A nanobody on a mono-cluster domain: reading a binding surface edit by edit

Let's begin with the surface. The target was the divergent 4Fe-4S mono-cluster domain-containing protein from Bacillota, and the patch the binder was modelled to cover was made of a helical stretch, the loop after it, and a strand running to the end of the chain. Greasy, basic and acidic side chains sit close together there, so a binder has to satisfy several kinds of chemistry at once.

Target sequence: MGLKEYKGEKITVYFDGEICEHAAECVKGLPEVFNVKARPWISLDKADAKKVVEVIDRCPSRALTYKI

The binder was a nanobody, a single antibody domain that usually grips its target with three loops, CDR1, CDR2 and CDR3.

Starting nanobody: QVQLQESGGGLVQAGGSLRLSCAASERTDDILYMGWFRQGPGKEREFAAAILWIFGNTYYADSVKGRFTISRDNDKNTVYLQMNSLKPDDTAVYYCAAQEQTGSYRYYDDDGYAYWGQGTQVTVSS

Here is the predicted structure of the unmutated complex.
């Protein structure tokens, strides 16, 4: 079971690819952070942590989690 | 360790308002969420409202959205639940709870909350 970790200044985001049903769909409203065509597909360099949390928290998929 | 103390419960007529308070202890550990859960007679405990402590994001169960407002006072380590337009179905014991910055739970998962108050009774008469 592979849990991928993406570190930013104020927030770390975790992605569980085994649970990833529709996770990219519910976060595509923040494309500067979540871009499925990029490597890495989650980029937290310039992320607004409050917006990242808001998008993840409202996503029904549990594939994305975070630690602040 | 966080210790939580609720206050503000009581008996109120339908259509009325109450404001619940929850004071957190002096310990200021890494609280992620403060939330309110409620358990009505013969029902399972259910999520009502939560606030993300650091950033102030607020979340509500559909059954209370538009009627309840969660807020915080960082200086007093206190969270509030303003309950307006109360209905008999809002009758419940209301629990304040806190979730630390560990774990992968969502704001509505009571299993993710490590600290709980004793509860305060809210009774809404018709």
């Amino acid at each position: 079971m592979g849990l991928k970790e993406y570190k930013g200044e104020k927030i770390t985001v975790y992605f569980d690819g085994e649970i990833c049903e529709h996770a990219a769909e519910c976060v595509k409203g923040l494309p500067e952070v979540f871009n499925v065509k990029a490597r890495p597909w989650i980029s937290l360099d310039k992320a607004d942590a409050k917006k990242v949390v808001e998008v993840i928290d409202r996503c029904p998929s549990r594939a994305l989690t975070y630690k602040i | 360790q966080v210790q939580l103390q609720e206050s503000g419960g009581g008996l109120v007529q339908a259509g009325g308002s109450l404001r619940l308070s929850c004071a957190a202890s002096e310990r200021t550990d890494d609280i992620l969420y403060m939330g309110w859960f409620r358990q009505g007679p013969g029902k399972e405990r259910e999520f009502a409202a939560a606030i993300l402590w650091i950033f102030g994001n607020t979340y509500y169960a559909d059954s209370v959205k538009g009627r309840f407002t969660i807020s915080r006072d960082n200086d007093k380590n206190t969270v509030y639940l303003q309950m307006n337009s109360l209905k008999p179905d809002d009758t419940a014991v209301y629990y304040c709870a806190a979730q630390e910055q560990t774990g992968s739970y969502r704001y509505y998962d009571d299993d993710g909350y490590a600290y709980w108050g004793q509860g305060t009774q809210v009774t809404v008469s018709s």

Numbering is sequential along each chain. On the target, the helical part of the patch supplies A49, K50, V53, E54, I56, D57 and R58. The loop brings C59, P60, S61 and R62, and the strand brings L64, T65, Y66 and K67, with I68 at its end. K10 and Y14 lie at the patch too. On the binder, the residues to follow are 32 and 33 in CDR1, 52 to 59 in CDR2, and 100 to 109 in CDR3.

Everything here is computed, structures and outcomes alike: each effect comes from how a structure prediction model scored the interface, and none was measured. The model also could not place the starting nanobody on the target with confidence, so at first we have chemistry to discuss but no reliable contacts.

The first mutant carried L52Y and Y59W in CDR2, with S104P and D109N in CDR3. Predicted binding was reduced, and the starting design stayed the best so far. The edits enlarged one greasy side chain, exchanged one aromatic for another, introduced a proline and removed a negative charge. Neither version had a trustworthy pose, so contacts cannot tell us which change mattered.

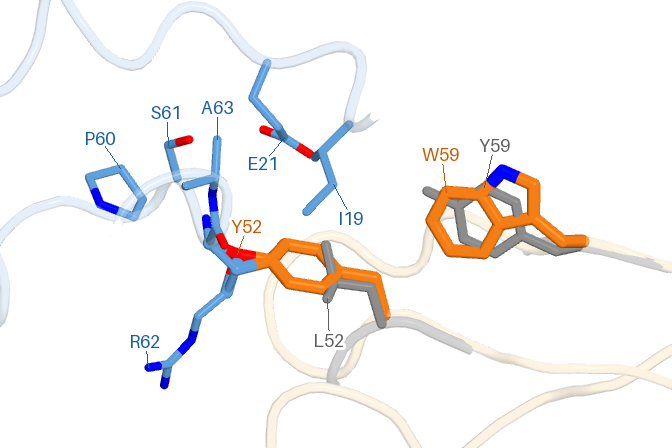
Close-up of L52Y and Y59W, with the old side chains gray, the new ones orange and target residues I19, E21, P60, S61, R62 and A63 blue; the old binder is laid onto the new pose. The close-ups each come from a single predicted structure, whose polar contacts are dashed; the text counts only contacts that most of the models share.

Next came L32N and Y33M in CDR1, together with R106W and Y107A in CDR3. This mutant underperformed the best design so far in silico, and nothing was carried forward. L32N made a greasy position polar, while R106W gave up a positive charge. Either might have hurt, but without a dependable pose that remains a guess.

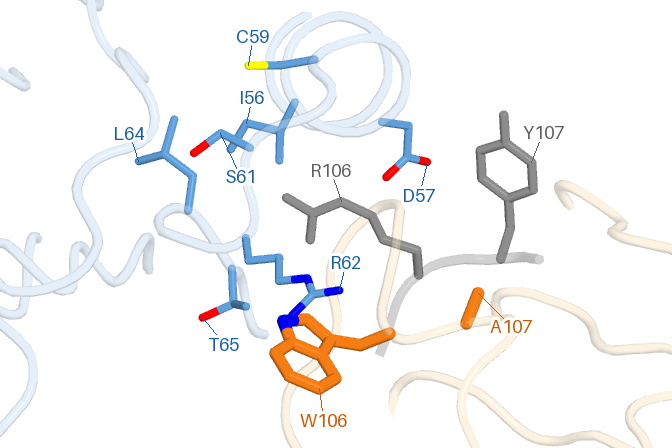
Close-up of R106W and Y107A, with target residues I56, D57, C59, S61, R62, L64 and T65.

Another mutant combined I54Y and F55V in CDR2 with Y108E in CDR3. Its predicted affinity was lower, so the starting design was kept. F55V removed an aromatic ring and Y108E replaced another with a negative charge. The binder's placement was still uncertain, and no contact accounts for the drop.

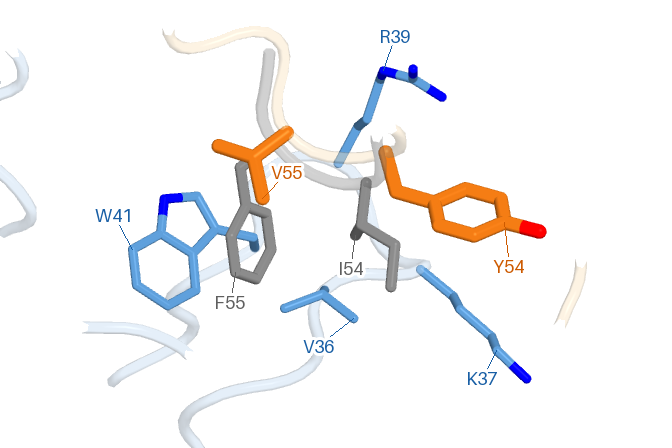
Close-up of I54Y and F55V, with target residues V36, K37, R39 and W41; the old binder is laid onto the new pose.

F55V then appeared with just one partner, Y59S, also in CDR2. The pair was computed to be unfavorable, and the best design so far did not change. Both edits took away an aromatic side chain, so a loss of greasy surface is a reasonable inference. The model gave no confident contacts to confirm it.

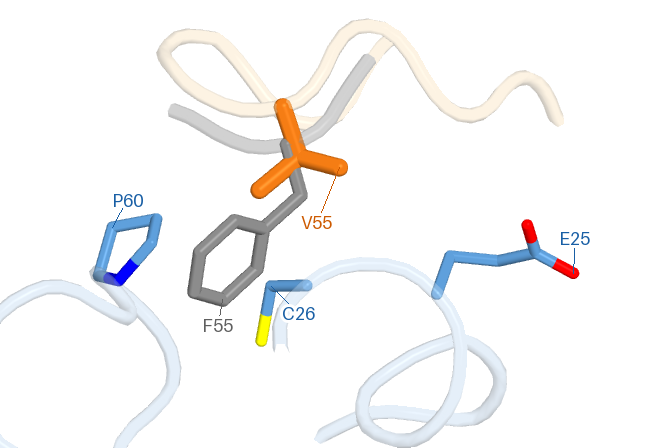
Close-up of F55V, with target residues E25, C26 and P60; the old binder is laid onto the new pose.

The following mutant had N57V in CDR2, and R106Y and D109E in CDR3. Predicted binding was reduced again, and all three edits were dropped. D109E kept its negative charge, whereas N57V lost a polar group and R106Y lost a positive charge. Those two look the likelier culprits, though no reliable pose separates them.

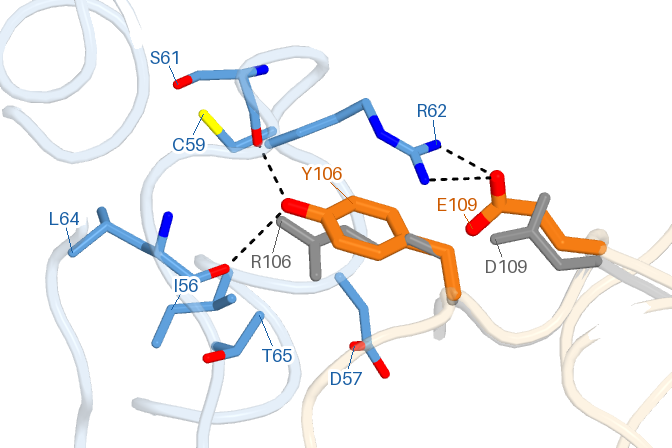
Close-up of R106Y and D109E, with target residues I56, D57, C59, S61, R62, L64 and T65.

Four edits came next: F55R and Y59S in CDR2, Y107V and Y108S in CDR3. The mutant underperformed in silico and was not kept. All four positions lost an aromatic ring, and at 55 a positive charge took its place. That is a large change in character, but the contacts were too uncertain to say where it counted.

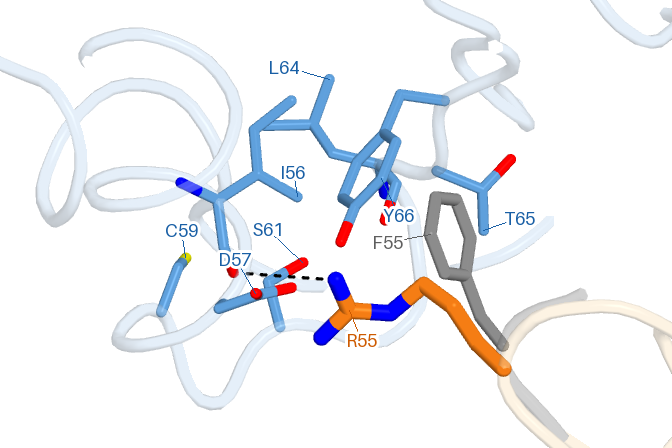
Close-up of F55R, with target residues I56, D57, C59, S61, L64, T65 and Y66; the old binder is laid onto the new pose.

Consider now Y33V in CDR1 with L52R and F55E in CDR2. Predicted affinity was lower, and the starting design remained the best so far. Two greasy CDR2 side chains had become charged, one positive and one negative. If that loop faces a greasy part of the target, both would be costly, but the model offered no firm pose to test the idea.

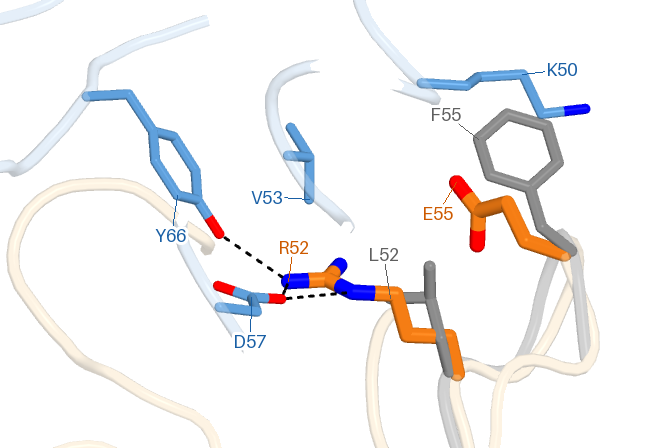
Close-up of L52R and F55E, with target residues K50, V53, D57 and Y66; the old binder is laid onto the new pose.

I54N in CDR2 was then joined by Y107F and D109L in CDR3. The combination was computed to be unfavorable, and none of it was carried forward. Y107F is a gentle edit that removes only a hydroxyl group. I54N turned a greasy side chain polar and D109L did the reverse, but with no dependable contacts the cause stayed open.

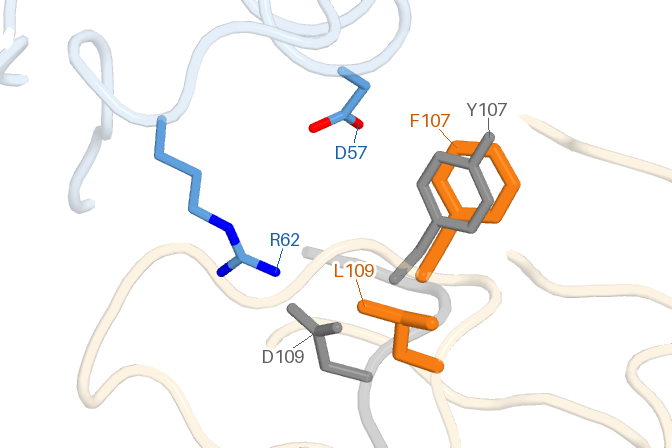
Close-up of Y107F and D109L, with target residues D57 and R62.

The next mutant carried L52I in CDR2, with E100P and R106K in CDR3. Predicted binding was improved, and these three edits became part of the best design so far. The model now placed the nanobody with confidence. I52 rested against the target's V53, and the K106 side chain hydrogen-bonded to the backbone of I56, C59 and S61 while lying along R62. P100 made no steady contact. A small greasy residue against V53 is a sensible match, though the three edits cannot be ranked against one another.

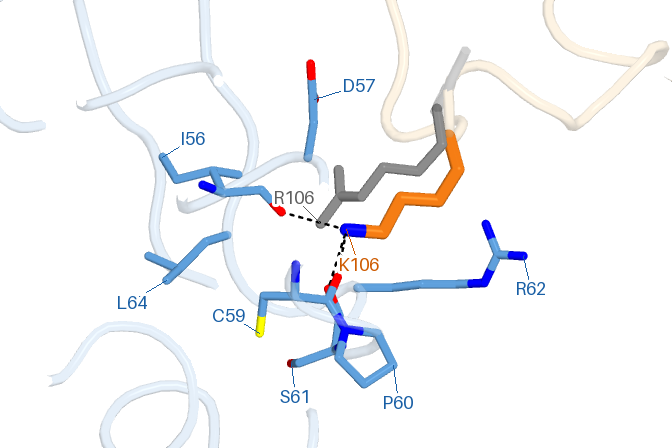
Close-up of R106K, with target residues I56, D57, C59, P60, S61, R62 and L64.

On that background came Y33R in CDR1, and T102I, G103P and D109R in CDR3. Predicted affinity was higher, and all four edits were kept. Y33 had hydrogen-bonded to the target's D57 and Y66 and packed against D57; R33 formed a salt bridge with D57 and kept the bond to Y66. I102 only grazed K67, and P103 touched nothing steadily. D109 had paired with the target's R62, and R109 gave that up, while K106 lost its packing on R62. The new salt bridge may have helped, but the gain belongs to the group.

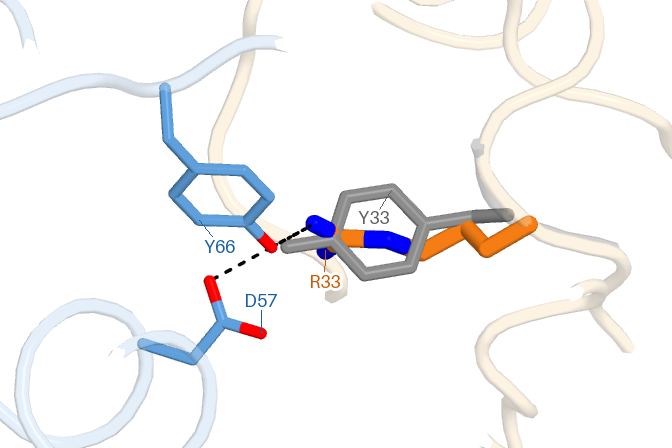
Close-up of Y33R, with target residues D57 and Y66.

L32T, I54L, Y59L and K106R were then introduced together. Predicted binding was reduced, and the best design so far was unchanged. L32 had covered Y66 and I68, but T32 reached only I68. Y59 had hydrogen-bonded to D57 and packed on D57 and R58, whereas L59 kept only the packing on D57. L54 still met I68, as I54 had, and R106 still bonded to the target's backbone, with L64 in place of S61. Lost contact at 32 and 59 is a plausible reason.

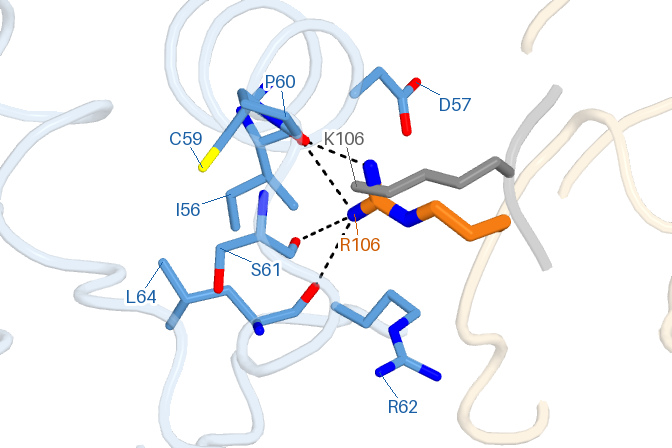
Close-up of K106R, with target residues I56, D57, C59, P60, S61, R62 and L64.

T58L in CDR2 and S104D in CDR3 made up the following mutant. It underperformed in silico, and neither edit was kept. The binder's T58 had made a hydrogen bond through its own backbone to the target's R58, and S104 had packed on T65. Both contacts disappeared. Their loss fits the result without showing which mattered more.

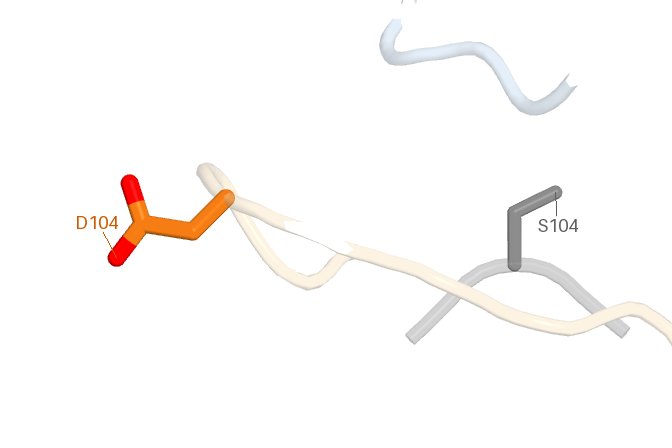
Close-up of S104D, with the old binder laid onto the new pose; no target residue is close enough to be drawn.

Now R33Y in CDR1 was combined with I102P and Y107D in CDR3. Predicted binding was strongly reduced, and the edits were discarded. R33 had been paired with the target's D57, Y107 had packed on that same residue, and I102 had only brushed K67. None of this survived in a confident pose. Y107D set a negative charge where the tyrosine had met an acidic residue, so repulsion may have contributed.

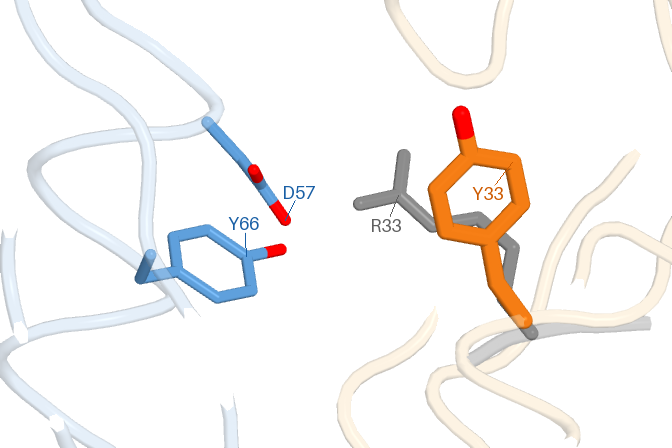
Close-up of R33Y, with target residues D57 and Y66.

R33I in CDR1 then appeared with F55I and T58R in CDR2. The mutant was computed to be highly unfavorable, and the best design so far stood. F55 had been a broad greasy contact, lying against A49, K50, V53 and I68, with a backbone hydrogen bond to K50. R33 had held D57 and Y66, and the binder's T58 had bonded to the target's R58. With the edits, the model had no confident placement. Isoleucine is greasy but lacks the phenylalanine ring, which may be part of the problem.

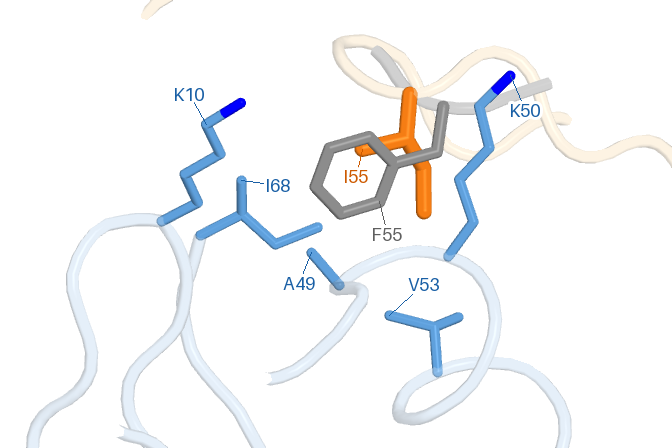
Close-up of F55I, with target residues K10, A49, K50, V53 and I68.

L32W in CDR1 and Y59T in CDR2 came next. Predicted affinity was much lower, and both edits were dropped. L32 had packed on Y66 and I68, and Y59 had both bonded to D57 and covered D57 and R58. The confident pose was lost. Tryptophan is far bulkier than leucine and threonine far smaller than tyrosine, so either mismatch could be responsible.

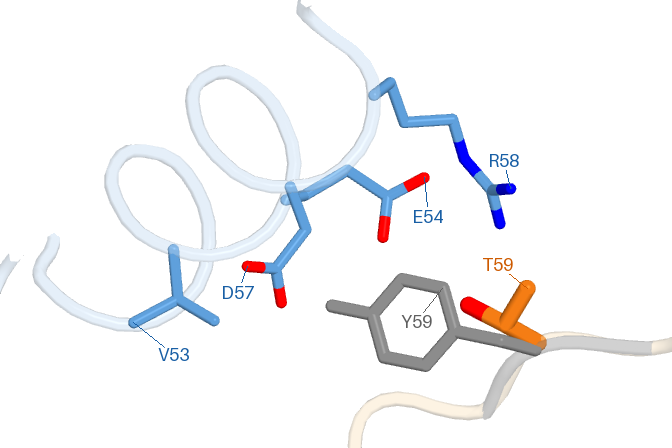
Close-up of Y59T, with target residues V53, E54, D57 and R58; the variant is laid onto the earlier design's pose.

Another mutant joined L32N in CDR1, N57D in CDR2 and S104T in CDR3. It greatly underperformed the best design so far in silico and was set aside. The binder's N57 had used its side chain to bond to the backbone of K50 and had also packed on that lysine. L32 had covered Y66 and I68, and S104 had touched T65. No confident pose remained. A polar side chain in place of L32 would suit that greasy contact poorly, which is one possible reason among three edits.

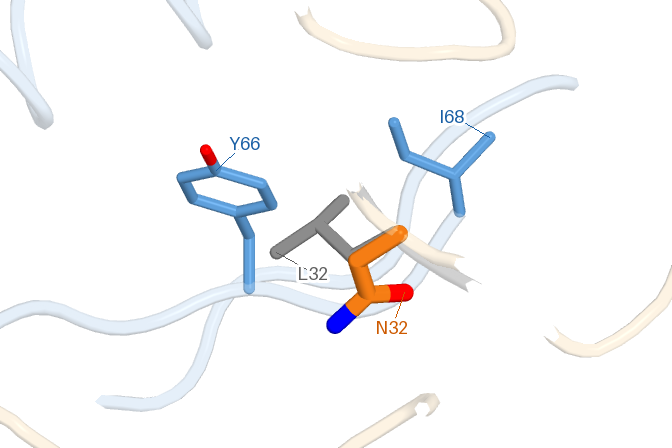
Close-up of L32N, with target residues Y66 and I68; the variant is laid onto the earlier design's pose.

I54Y in CDR2 was then paired with K106I in CDR3. Predicted binding was reduced, and neither edit was carried forward. Y54 still lay on I68, as I54 had. K106, though, had hydrogen-bonded to the backbone of I56, C59 and S61, while I106 merely brushed R62. Elsewhere, the binder's R109 came close to the target's R62, a meeting of like charges; F55 lost its backbone bond to K50, and Y59 its packing on R58. Isoleucine's side chain cannot form hydrogen bonds, which probably explains part of the loss.

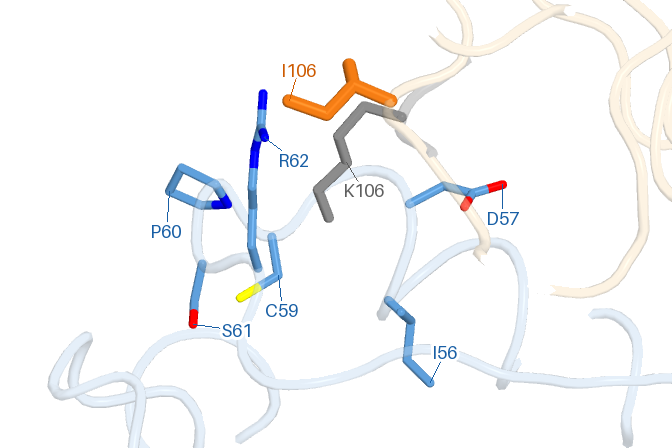
Close-up of K106I, with target residues I56, D57, C59, P60, S61 and R62.

R33A in CDR1 and S104K in CDR3 formed the next pair. Predicted affinity was higher, and both edits joined the best design so far. A33 touched nothing steadily, so the salt bridge to D57 and the bond to Y66 were gone. K104 gave up S104's packing on T65 but made a backbone hydrogen bond to R62. Nearby, Q101 now packed on K67, and I102 packed on Y14 and formed a backbone-to-backbone hydrogen bond with Y66. The added CDR3 contacts may have outweighed the lost salt bridge.

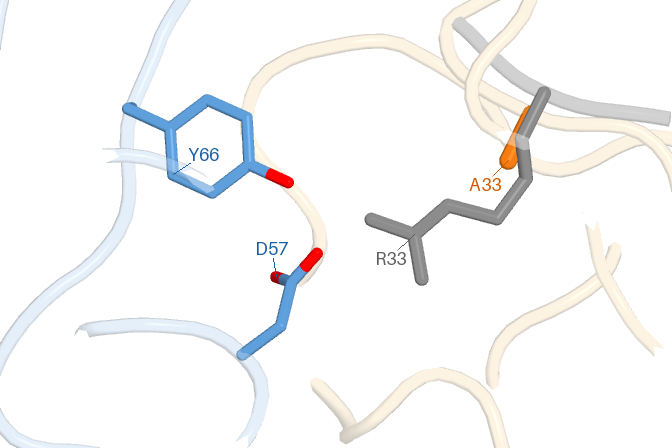
Close-up of R33A, with target residues D57 and Y66.

Then came I52L, F55Q and Y59W in CDR2, with Y108I in CDR3. Predicted binding was strongly reduced, and the previous design was retained. I52 had rested on V53, F55 had spanned A49, K50, V53 and I68, Y59 had gripped D57 and R58, and Y108 had only skimmed P60. The confident pose vanished. F55Q put a polar side chain into a largely greasy contact, a likely but unproven contributor.

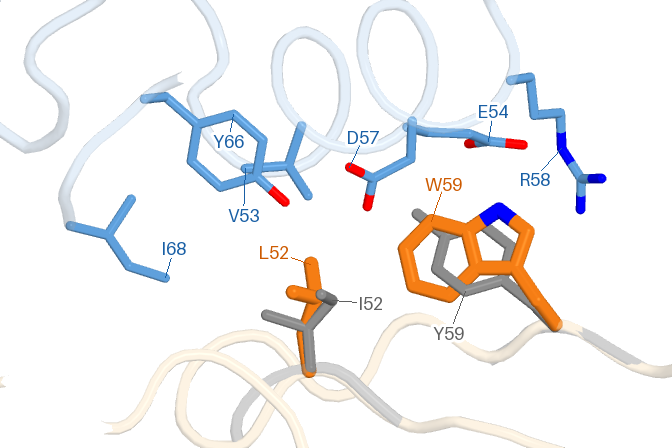
Close-up of I52L and Y59W, with target residues V53, E54, D57, R58, Y66 and I68; the variant is laid onto the earlier design's pose.

That leaves the mutant with R33A and S104K as the overall best. Relative to the start it carries Y33A, L52I, E100P, T102I, G103P, S104K, R106K and D109R. Its predicted binding was far better than the starting design's, though the model was only moderately confident in the interface.

Final nanobody: QVQLQESGGGLVQAGGSLRLSCAASERTDDILAMGWFRQGPGKEREFAAAIIWIFGNTYYADSVKGRFTISRDNDKNTVYLQMNSLKPDDTAVYYCAAQPQIPKYKYYRDDGYAYWGQGTQVTVSS

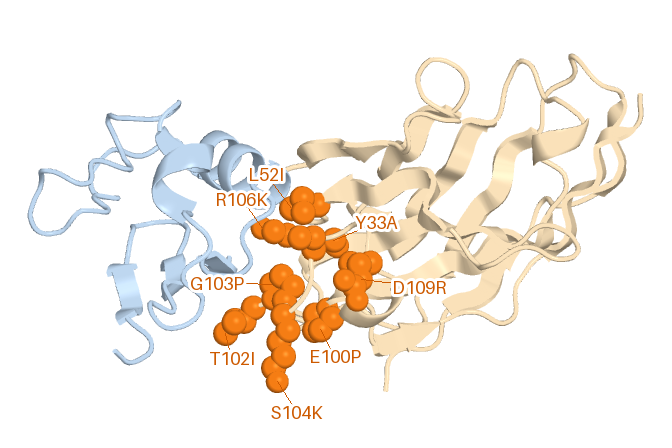
The whole final complex, with the target pale blue, the binder pale orange and the side chains that differ from the start shown as orange spheres.

So what does this target want from a binder? The predictions favor a greasy CDR1 and CDR2 surface against V53, Y66 and I68. Leucine at 32 was never bettered by asparagine, threonine or tryptophan. Isoleucine at 52 suits V53, and isoleucine at 54 meets I68. Phenylalanine at 55 looks central: valine, isoleucine, glutamine, arginine and glutamate all came with poorer predictions. Keep tyrosine at 59, which combines a ring over D57 and R58 with a hydrogen bond to D57, and asparagine at 57, which reaches the backbone of K50.

In CDR3, lysine at 106 is favored for its bonds to the backbone of I56, C59 and S61, with packing on P60. Aromatic and greasy replacements fared worse there, and arginine did no better in its one mixed test. Tyrosine at 107 belongs beside D57; an acid there is a poor bet. Around it, Q101 and I102 engage the strand and Y14, P103 and K104 use their backbones to reach T65 and R62, and Y105 packs on R62.

Position 33 is the caution. Arginine gained a salt bridge in one improved design, yet alanine replaced it in a better one, so a visible charge pair need not be essential. Avoid polar or charged side chains at 32, 52, 54 and 55, and avoid shrinking the aromatic at 59. Hold all of this with some doubt, because every mutant carried at least two edits and no single effect was isolated.